# Side-chain swaps in a minibinder for a Blattabacterium protein

Our target is the nucleotide modification associated domain-containing protein from Blattabacterium.

Target sequence: MNFSSIDSILEKCKKLFLEKLRDYGLSWKFFHNYSIIDQILIKLIRIKNIQSKGSQKIKEEKIEDTYIDIINYLIIILIKIDISFTLQSHDVSHHDVILIYNEKLKKIKMNTDCMDKTLNKFSINSILENILLLKMNQKKFFLKELEKFCFQTLIEIIFILKRNF

Starting binder: MLTEEQILARGDANFLVGIAIVAYQMGIDLASMSKEEQKEVIKKAYKEVGKDKGYTKEELKAMLKLLFDDDTDEEIDELADAALEVR

A model of the two together, with the target as the first chain:
């Protein structure tokens, strides 16, 4: 049951990622990592606003889709970091990206299988605060530290999504 | 008519992030600000990170709508005017 629920989240993330890759290509390749962090921050603020002002009147599907977007943005940052470490030429194929994406999903799955099932401490408020602190202190964050931050945030978002949907 | 992706790609998110940072520093919940708190936070953020960008009112309204998407067009117009009044 819980295992199947996380799998369904990851399958939805992959479906949307592949659709956007087909429709828009690798447009994110040229964005700075912190520009993608800004997109995540804005989406989290919008989720919090919807939940605060009238979540009873807002379709849960809209909020769910926004969580899926955030997860995929975090995975995109992880992919960008991997590409930067390999010192590959500027030519990264769609096939290469899909392979890396699938490796990230596998790592996420392994991590979620090992975690304590009672994860009541994760909240949007704490994630927002941590992203704001990251933004205010970005000079102090090296690429490996950003990688760890994004992976942890990704896991927290997945468990919040599973808990609420 | 700027899309969310176009706004973020242009680096215009600095103003929006500035609003969130200012609210955090003031101890104000961005999701439940009064109208007066919204104006105060937006004015401060605009002074610090937005003023030098030379945004048109239409650009400001598009960015503010991303954060305050449930606000009416009249409310967004009022917030954009508040930002533009900053000296």
């Amino acid at each position: 049951m819980n295992f199947s629920s996380i799998d369904s989240i990851l399958e939805k993330c992959k479906k949307l990622f592949l659709e956007k890759l087909r429709d828009y290509g690798l447009s994110w390749k040229f964005f700075h990592n912190y520009s993608i962090i800004d997109q995540i921050l804005i989406k989290l603020i919008r989720i919090k606003n919807i939940q605060s002002k009238g979540s009873q009147k807002i379709k849960e599907e809209k909020i769910e889709d926004t969580y899926i977007d955030i997860i995929n943005y975090l995975i995109i940052i992880l992919i960008k970091i991997d590409i930067s470490f390999t010192l590959q030429s500027h030519d990264v194929s769609h096939h290469d990206v899909i392979l890396i994406y699938n490796e990230k999903l596998k790592k996420i799955k392994m991590n979620t299988d090992c975690m304590d099932k009672t994860l009541n401490k994760f909240s949007i408020n704490s994630i927002l605060e941590n992203i704001l602190l990251l933004k205010m202190n970005q000079k102090k964050f090296f690429l490996k530290e950003l990688e760890k931050f994004c992976f942890q945030t990704l896991i927290e978002i997945i468990f919040i999504l599973k808990r609420n949907f | 008519m700027l899309t969310e992706e176009q706004i973020l790609a242009r680096g215009d998110a600095n103003f929006l992030v500035g609003i969130a940072i200012v609210a955090y520093q003031m101890g104000i919940d961005l999701a439940s600000m009064s109208k007066e708190e919204q104006k105060e936070v937006i004015k401060k953020a605009y002074k610090e990170v937005g003023k030098d960008k030379g945004y048109t009112k239409e650009e400001l309204k598009a960015m503010l709508k991303l954060l305050f998407d449930d606000d009416t067009d009249e409310e967004i117009d009022e917030l954009a005017d508040a930002a533009l009044e900053v000296r």

Every structure and outcome here comes from computation, and none has been measured by experiment.

## 1. N14P

We begin with the binder's Asn14, early in its second helix, where it only grazes the target's Asp38. We swap it for proline.

The mutant is level with the starting design by the score. Pro14 makes no lasting contact with the target, but there was little to lose, and proline is often tolerated near the start of a helix. The starting design remains our template, the best so far and the one we edit next.

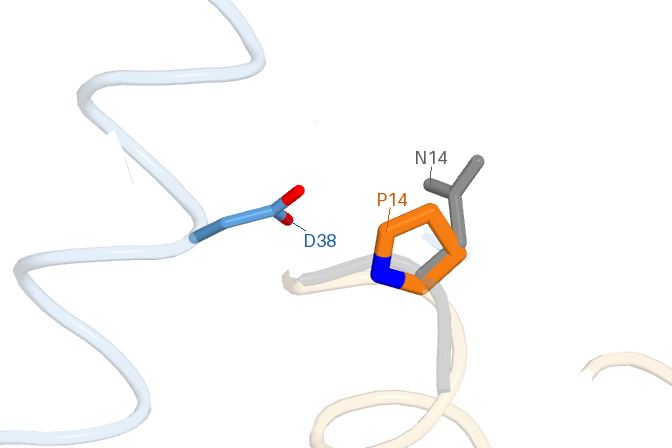
N14P beside the target's Asp38, with the old side chain in gray, the new one in orange and the target in blue. Dashes in these pictures mark polar contacts in a single prediction; some don't hold up in repeat predictions, and the text doesn't count them.

## 2. E4I and A13G

Now two swaps together. Glu4, in the binder's first helix, forms salt bridges with the target's Lys43 and Arg46. Ala13, in the second, rests against the target's Asp38.

This mutant is expected to be a weaker binder, and we keep the template. No reliable bound structure emerges. Isoleucine cannot pair with positive charges, which is a plausible cause, but we cannot separate its effect from glycine's.

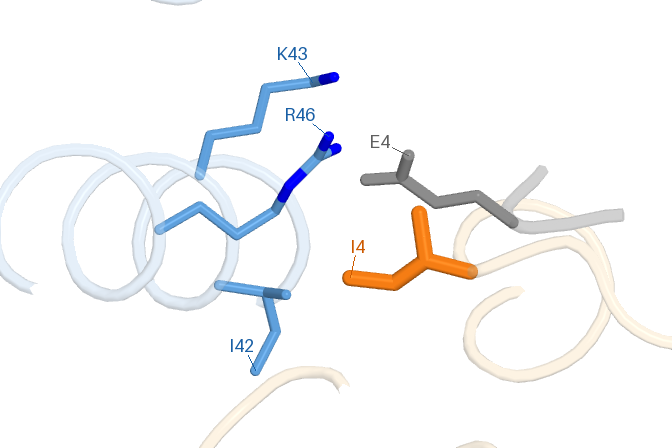
E4I with the target's Ile42, Lys43 and Arg46.

## 3. L8T

One turn along the first helix, Leu8 lies against the target's Gln39. What happens with a smaller, polar threonine?

In silico, it makes no real difference. Thr8 touches the target's Phe31, Ser35 and Gln39, and hydrogen-bonds to the last. Perhaps that bond only makes up for the hydrophobic surface given away. We stay with leucine.

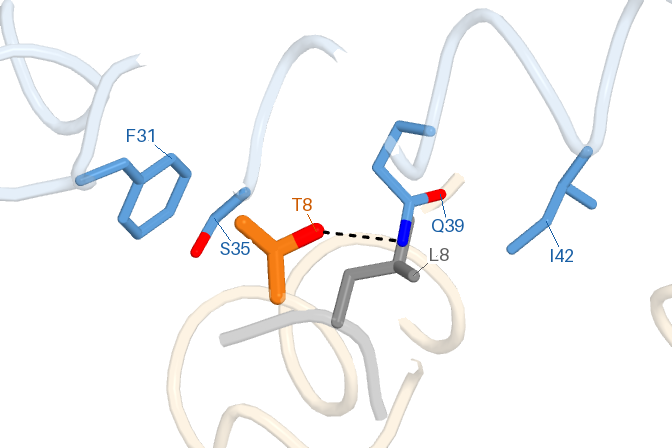
L8T among the target's Phe31, Ser35, Gln39 and Ile42.

## 4. L67D

Over in the binder's fourth helix, Leu67 leans on the target's Ile45 while its backbone hydrogen-bonds to the target's Asn49. We put in aspartate.

The result is inferior by the score, and the swap is dropped. The binder's placement becomes uncertain, so we have no new contacts to read. Pressing a carboxylate against isoleucine probably costs it its water and offers no partner in return.

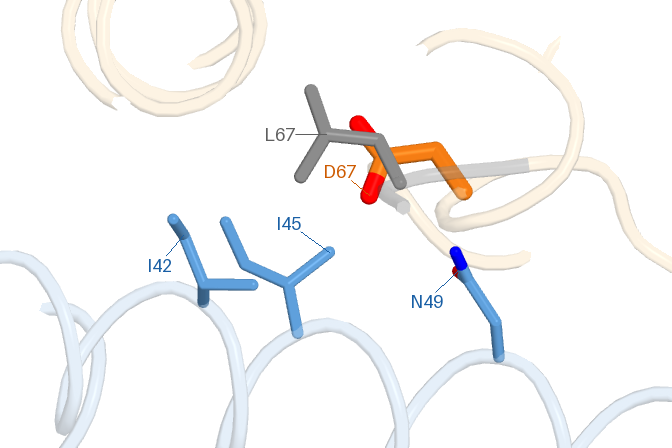
L67D with the target's Ile42, Ile45 and Asn49.

## 5. L8M, L30Q and D70L

Here three binder positions change. Leu8 touches the target's Gln39, as we saw. Leu30, in a loop, meets the target's Ile45, and Asp70, in another loop, brushes the target's Lys53.

Together they outperform the template in silico, and this mutant takes its place. On the target, Met8 reaches Phe31, Ser35 and Gln39; Gln30 keeps Ile45 and adds a hydrogen bond to Asn49; and Leu70 settles against Ile50 and Lys53. The binder's Glu4 trades its salt bridge with Arg46 for a hydrogen bond to the target's Tyr73, and the binder's Glu5 gains one to the target's Ser27. Broader packing and new polar contacts could both help, though this mutant alone cannot apportion the credit.

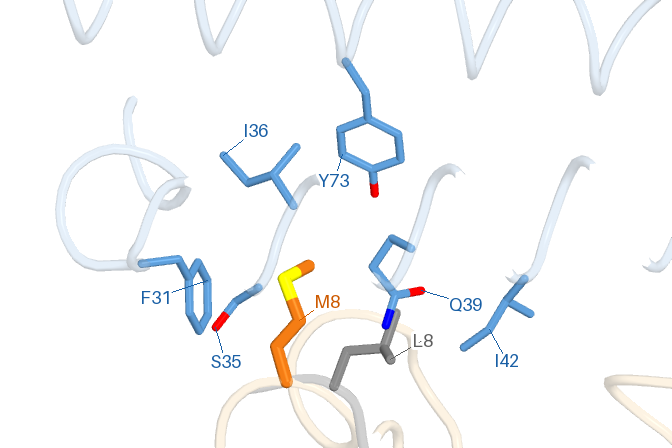
L8M surrounded by the target's Phe31, Ser35, Ile36, Gln39, Ile42 and Tyr73.

## 6. A31F

Next door to Gln30, the binder's Ala31 sits against the target's Lys48, and its backbone hydrogen-bonds to the target's Ser52. We try phenylalanine.

We get a mutant that is expected to be a much weaker binder, so alanine stays. The ring does find the target's Ile45, Lys48 and Leu128. But the Ser52 bond goes, along with the salt bridge from the binder's Asp29 to Lys48 and the hydrogen bonds to the target's Tyr73 and Ser27. Even with the Glu4 bridge to Arg46 restored, the bulk seems to unsettle more than it adds.

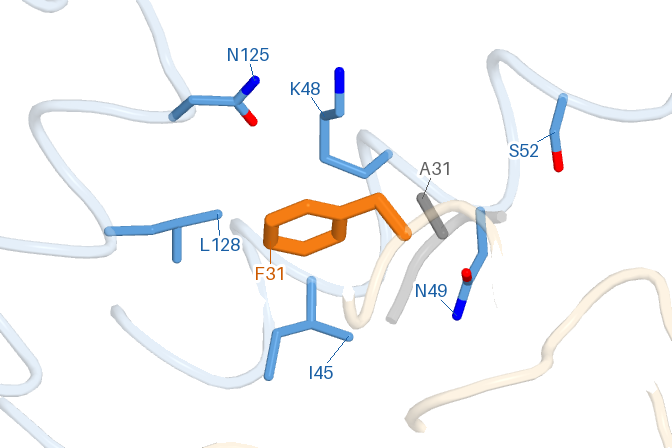
A31F with the target's Ile45, Lys48, Asn49, Ser52, Asn125 and Leu128.

## 7. Y24N

Tyr24, on the binder's second helix, hydrogen-bonds to the target's Glu129 and lies across that residue, Leu132, Leu133 and Met136. The swap is to asparagine.

This one underperforms in silico and is set aside. Of those four partners, Asn24 keeps only Leu132. Elsewhere, the binder's Leu70 and Glu75 pick up the target's Lys62 and Lys53, respectively, evidently without making up the loss. Tyrosine offers a broad ring and a far-reaching hydroxyl, and asparagine is probably too short to do either job.

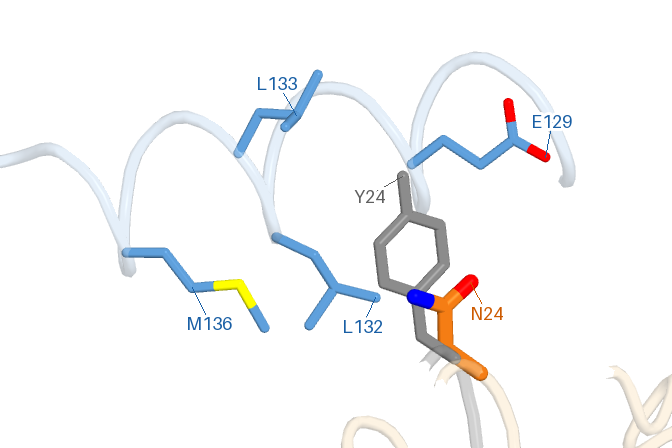
Y24N facing the target's Glu129, Leu132, Leu133 and Met136.

## 8. Q25R

Its neighbor in the binder, Gln25, just skims the target's Met136. We make it arginine.

By the score, the mutant is inferior, and the template stands. Arg25 finds no stable partner on the target. The Lys62 and Lys53 contacts we just saw appear again, while the binder's Tyr24 lets go of the target's Leu133. That slip might matter, but the contacts offer no firm explanation.

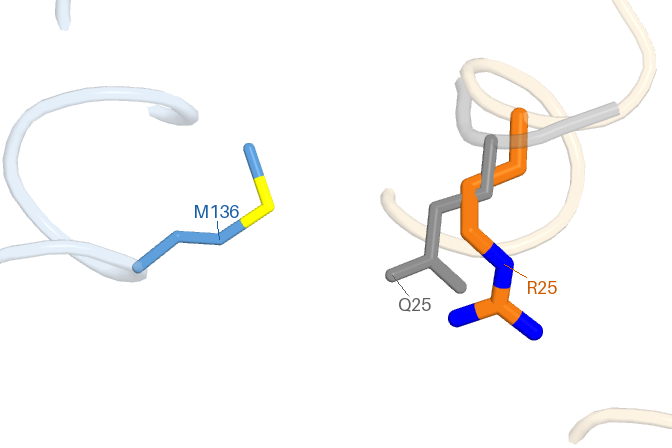
Q25R near the target's Met136.

## 9. A13G and L66I

Here the binder's Ala13, which contacts the target's Asp38, becomes glycine. At the same time Leu66, in the fourth helix, whose backbone hydrogen-bonds to the target's Arg46, becomes isoleucine.

The pair is superior by the score and gives us a new template. Gly13 has no consistent contact, and Ile66 keeps the backbone bond. The binder's Met8 gains the target's Asp38, and its Leu70 the target's Asn49. Glu4 switches its salt bridge from Lys43 to Arg46, and the hydrogen bonds to the target's Tyr73 and Ser27 disappear.

The binder may be seated a little differently, though we cannot say which swap is responsible. Since glycine is tolerated here, suspicion for mutant 2 falls more on E4I.

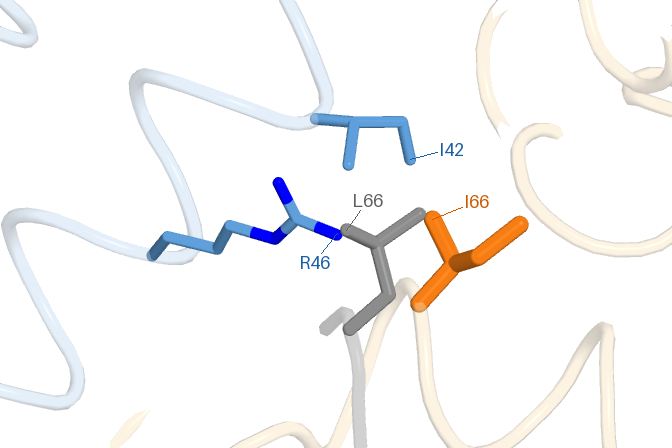
L66I with the target's Ile42 and Arg46.

## 10. N14P

We return to proline at binder position 14, now with glycine before it. Asn14 is still at the fringe of the target's Asp38.

This time the mutant is expected to be a stronger binder, and we carry it forward. Pro14 itself only brushes Asp38. The binder's Glu4 moves from Arg46 back to Lys43, touches Gln39 and comes near a like charge, the target's Asp69. Met8 loses Asp38, and the binder's own Asp69 loses contact with Arg46.

These shifts do not obviously add up to a gain. Perhaps rigid proline steadies the start of the helix beside flexible glycine. Notice that the same swap was neutral on the starting design: context matters.

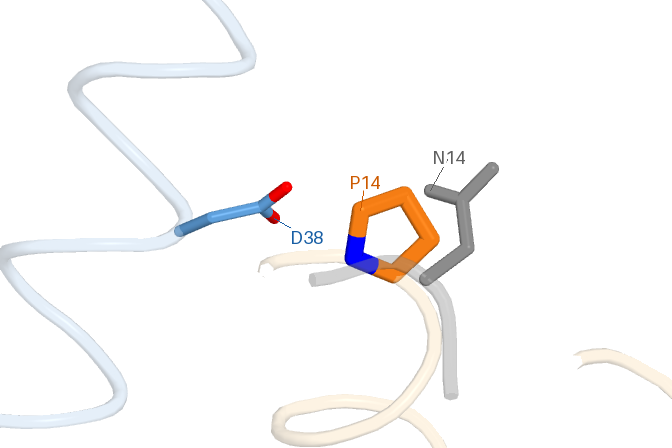
N14P next to the target's Asp38.

## 11. I7W and I21G

In the binder's first helix, Ile7 lightly touches the target's Gln39 and Ile42. In the second, Ile21 nestles against the target's Met136. We enlarge the former to tryptophan and cut the latter to glycine.

The mutant badly underperforms in silico, and we take neither swap. There is no trustworthy complex to inspect. Tryptophan may crowd the interface, while glycine removes a hydrophobic contact and may loosen the helix. Either or both could be at fault.

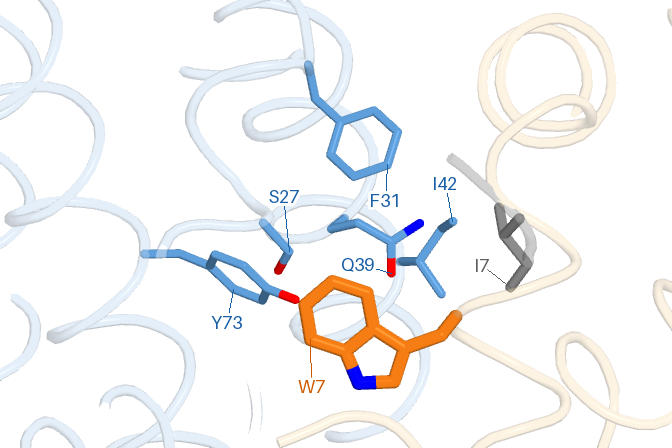
I7W, laid onto the template's pose, with the target's Ser27, Phe31, Gln39, Ile42 and Tyr73.

## 12. Q25R

Let's try arginine at binder position 25 on the present template, where Gln25 still has only a glancing contact with the target's Met136.

The two are about equal by the score, so glutamine remains. Arg25 again holds on to nothing, and the binder's Met8 adds a contact with the target's Ile36. Tyr24 loses no contacts this time, which may be why there is no penalty. In neither setting does arginine help.

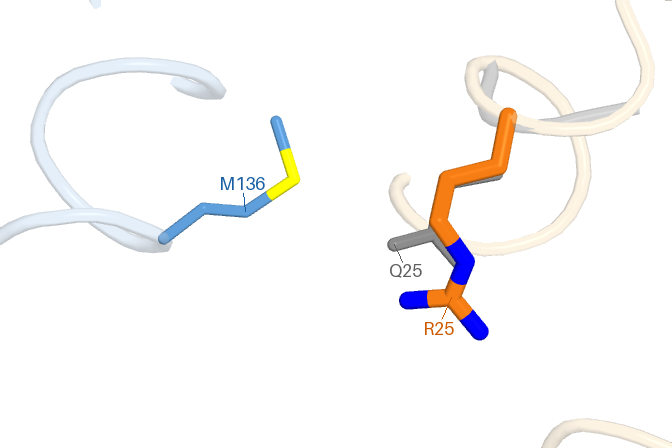
Q25R alongside the target's Met136.

## 13. Q30L

The binder's Gln30 rests on the target's Ile45 and hydrogen-bonds to its Asn49. We put the original leucine back.

A weaker binder is what the prediction gives, and we keep Gln30. Leucine preserves the Ile45 contact but cannot make the hydrogen bond. The binder's Ala20 also loses Ile45, while Met8 gains the target's Ile36. This isolates one swap from mutant 5 and supports glutamine in the present template, probably because it serves both a nonpolar and a polar neighbor.

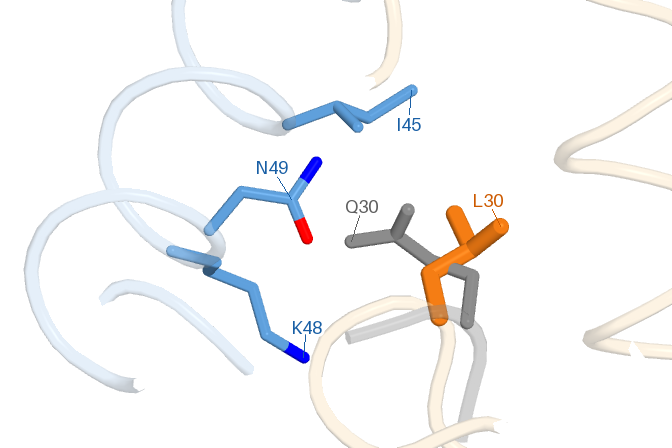
Q30L with the target's Ile45, Lys48 and Asn49.

## 14. G13L, V17I and I66V

Three binder swaps come together here. Gly13 is just within reach of the target's Asp38; Val17, a turn along, fits against the target's Asp38 and Leu41; and Ile66 has its backbone bond to the target's Arg46.

The combination is far inferior by the score and goes no further. Its binding mode cannot be modelled with confidence. Two larger side chains on one face of the second helix might hold it off the target, but none of the three swaps is tested alone.

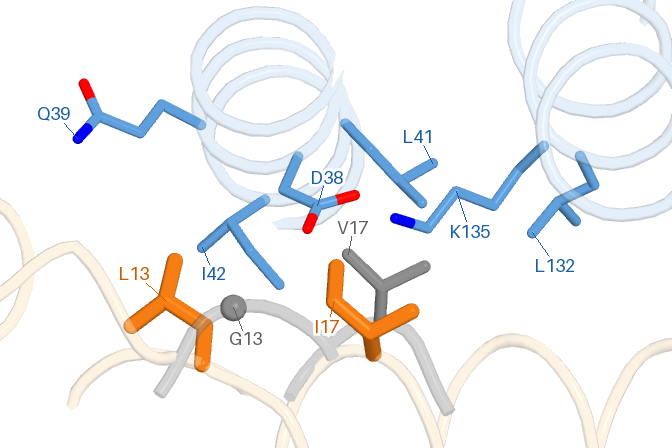
V17I and G13L with the target's Asp38, Gln39, Leu41, Ile42, Leu132 and Lys135.

## 15. V17R and A31G

Now the binder's Val17, against the target's Asp38 and Leu41, becomes arginine, and Ala31, against the target's Lys48, becomes glycine.

In silico, the mutant underperforms by a wide margin, leaving the template unchanged. Again we get no dependable pose. You might expect arginine to pair with Asp38, but it may be too long and too polar for the space beside Leu41. Glycine could also slacken the loop, so the blame is unresolved.

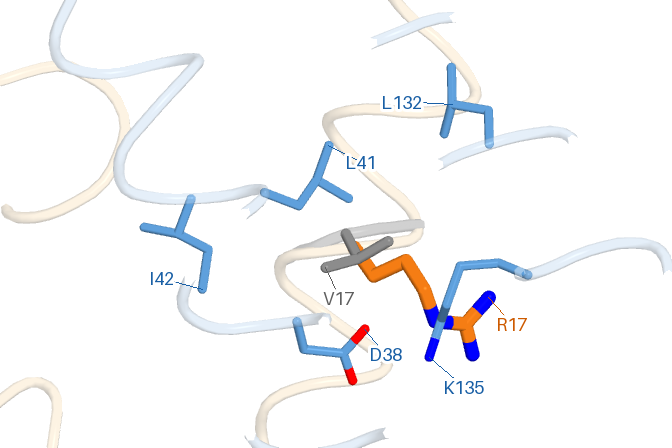
V17R with the target's Asp38, Leu41, Ile42, Leu132 and Lys135.

## 16. I21F

Back to the binder's Ile21 and its partner, the target's Met136. We swap in phenylalanine, with no other change.

This mutant is expected to be a far weaker binder, and isoleucine stays. Phe21 touches the target's Leu132 as well as Met136, but the binder's Tyr24 loses both Leu133 and Met136. The new ring appears to displace the tyrosine, so one residue's extra contact comes at its neighbor's expense.

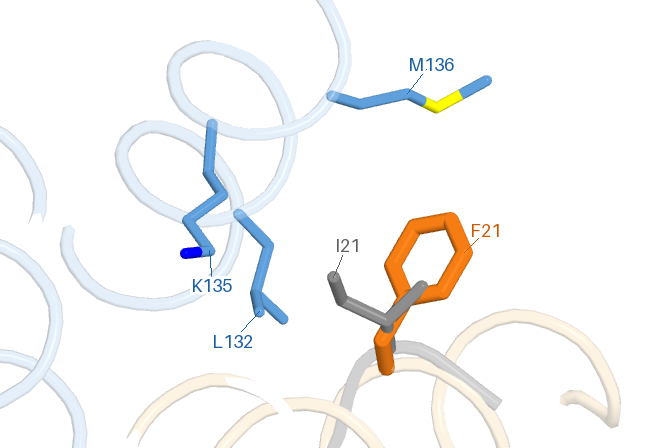
I21F with the target's Leu132, Lys135 and Met136.

## 17. L64F

Leu64, in the binder's fourth helix, has no persistent contact with the target. Here too we try phenylalanine.

The mutant outperforms the template in silico, and we adopt it. Phe64 also stays clear of the target, although the binder's Ile66 now lies against the target's Arg46. The effect is presumably indirect, perhaps through the binder's own packing, and the contacts cannot settle that.

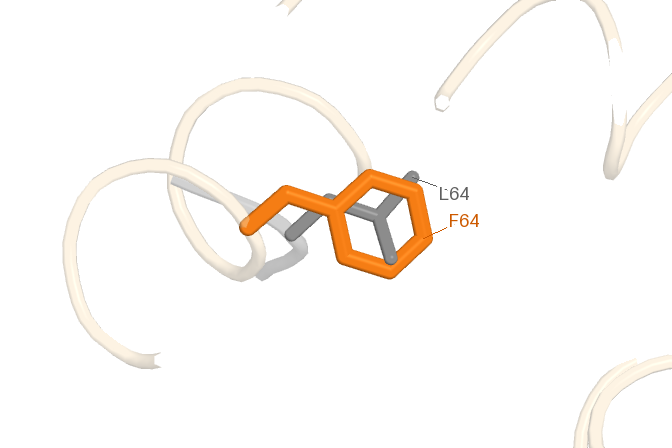
L64F, with no target residue close enough to be drawn.

## The final design

That makes mutant 17 the best overall. It carries L8M, A13G, N14P, L30Q, L64F, L66I and D70L, has a confidently predicted interface, and is far superior to the starting design by the score.

Final binder: MLTEEQIMARGDGPFLVGIAIVAYQMGIDQASMSKEEQKEVIKKAYKEVGKDKGYTKEELKAMFKILFDLDTDEEIDELADAALEVR

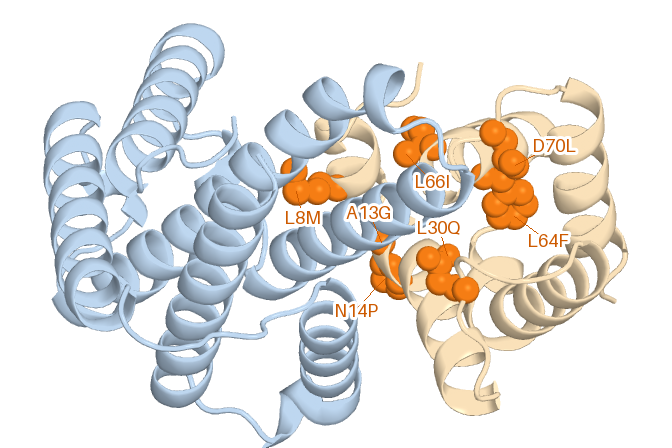
The whole final complex, with the target in pale blue, the binder in pale orange and the side chains that differ from the start as orange spheres.

## What this target wants

The predictions favor a close, mostly hydrophobic fit along the target helix bearing Leu41, Ile42 and Ile45, supplied by the binder's Leu16, Val17, Ala20 and Leu67. At the target's patch from Glu129 to Met136, they favor tyrosine at binder position 24, with an aliphatic Ile21 that leaves it room. The binder's Met8 covers the target's Phe31, though threonine was tolerated there on the starting design.

Around this core, the models favor polar partners. The binder's Gln30 hydrogen-bonds to the target's Asn49, and a small Ala31 lies against Lys48. Acidic binder residues meet the target's lysines: Glu4 pairs with Lys43, Asp29 with Lys48, and Asp69 with Lys53, Lys59 and Lys62. Pro14 and Phe64 appear to help indirectly, and proline did so only on a later template.

The predictions argue against large rings at binder positions 21 and 31, a short side chain at 24, leucine at 30 and a negative charge at 67, and arginine at 25 offers nothing. Removing the charge at 4 or enlarging 7, 13 or 17 also looks risky, though we saw those swaps only in combination. Overall, the predictions favor side chains that fit without disturbing their neighbors' contacts.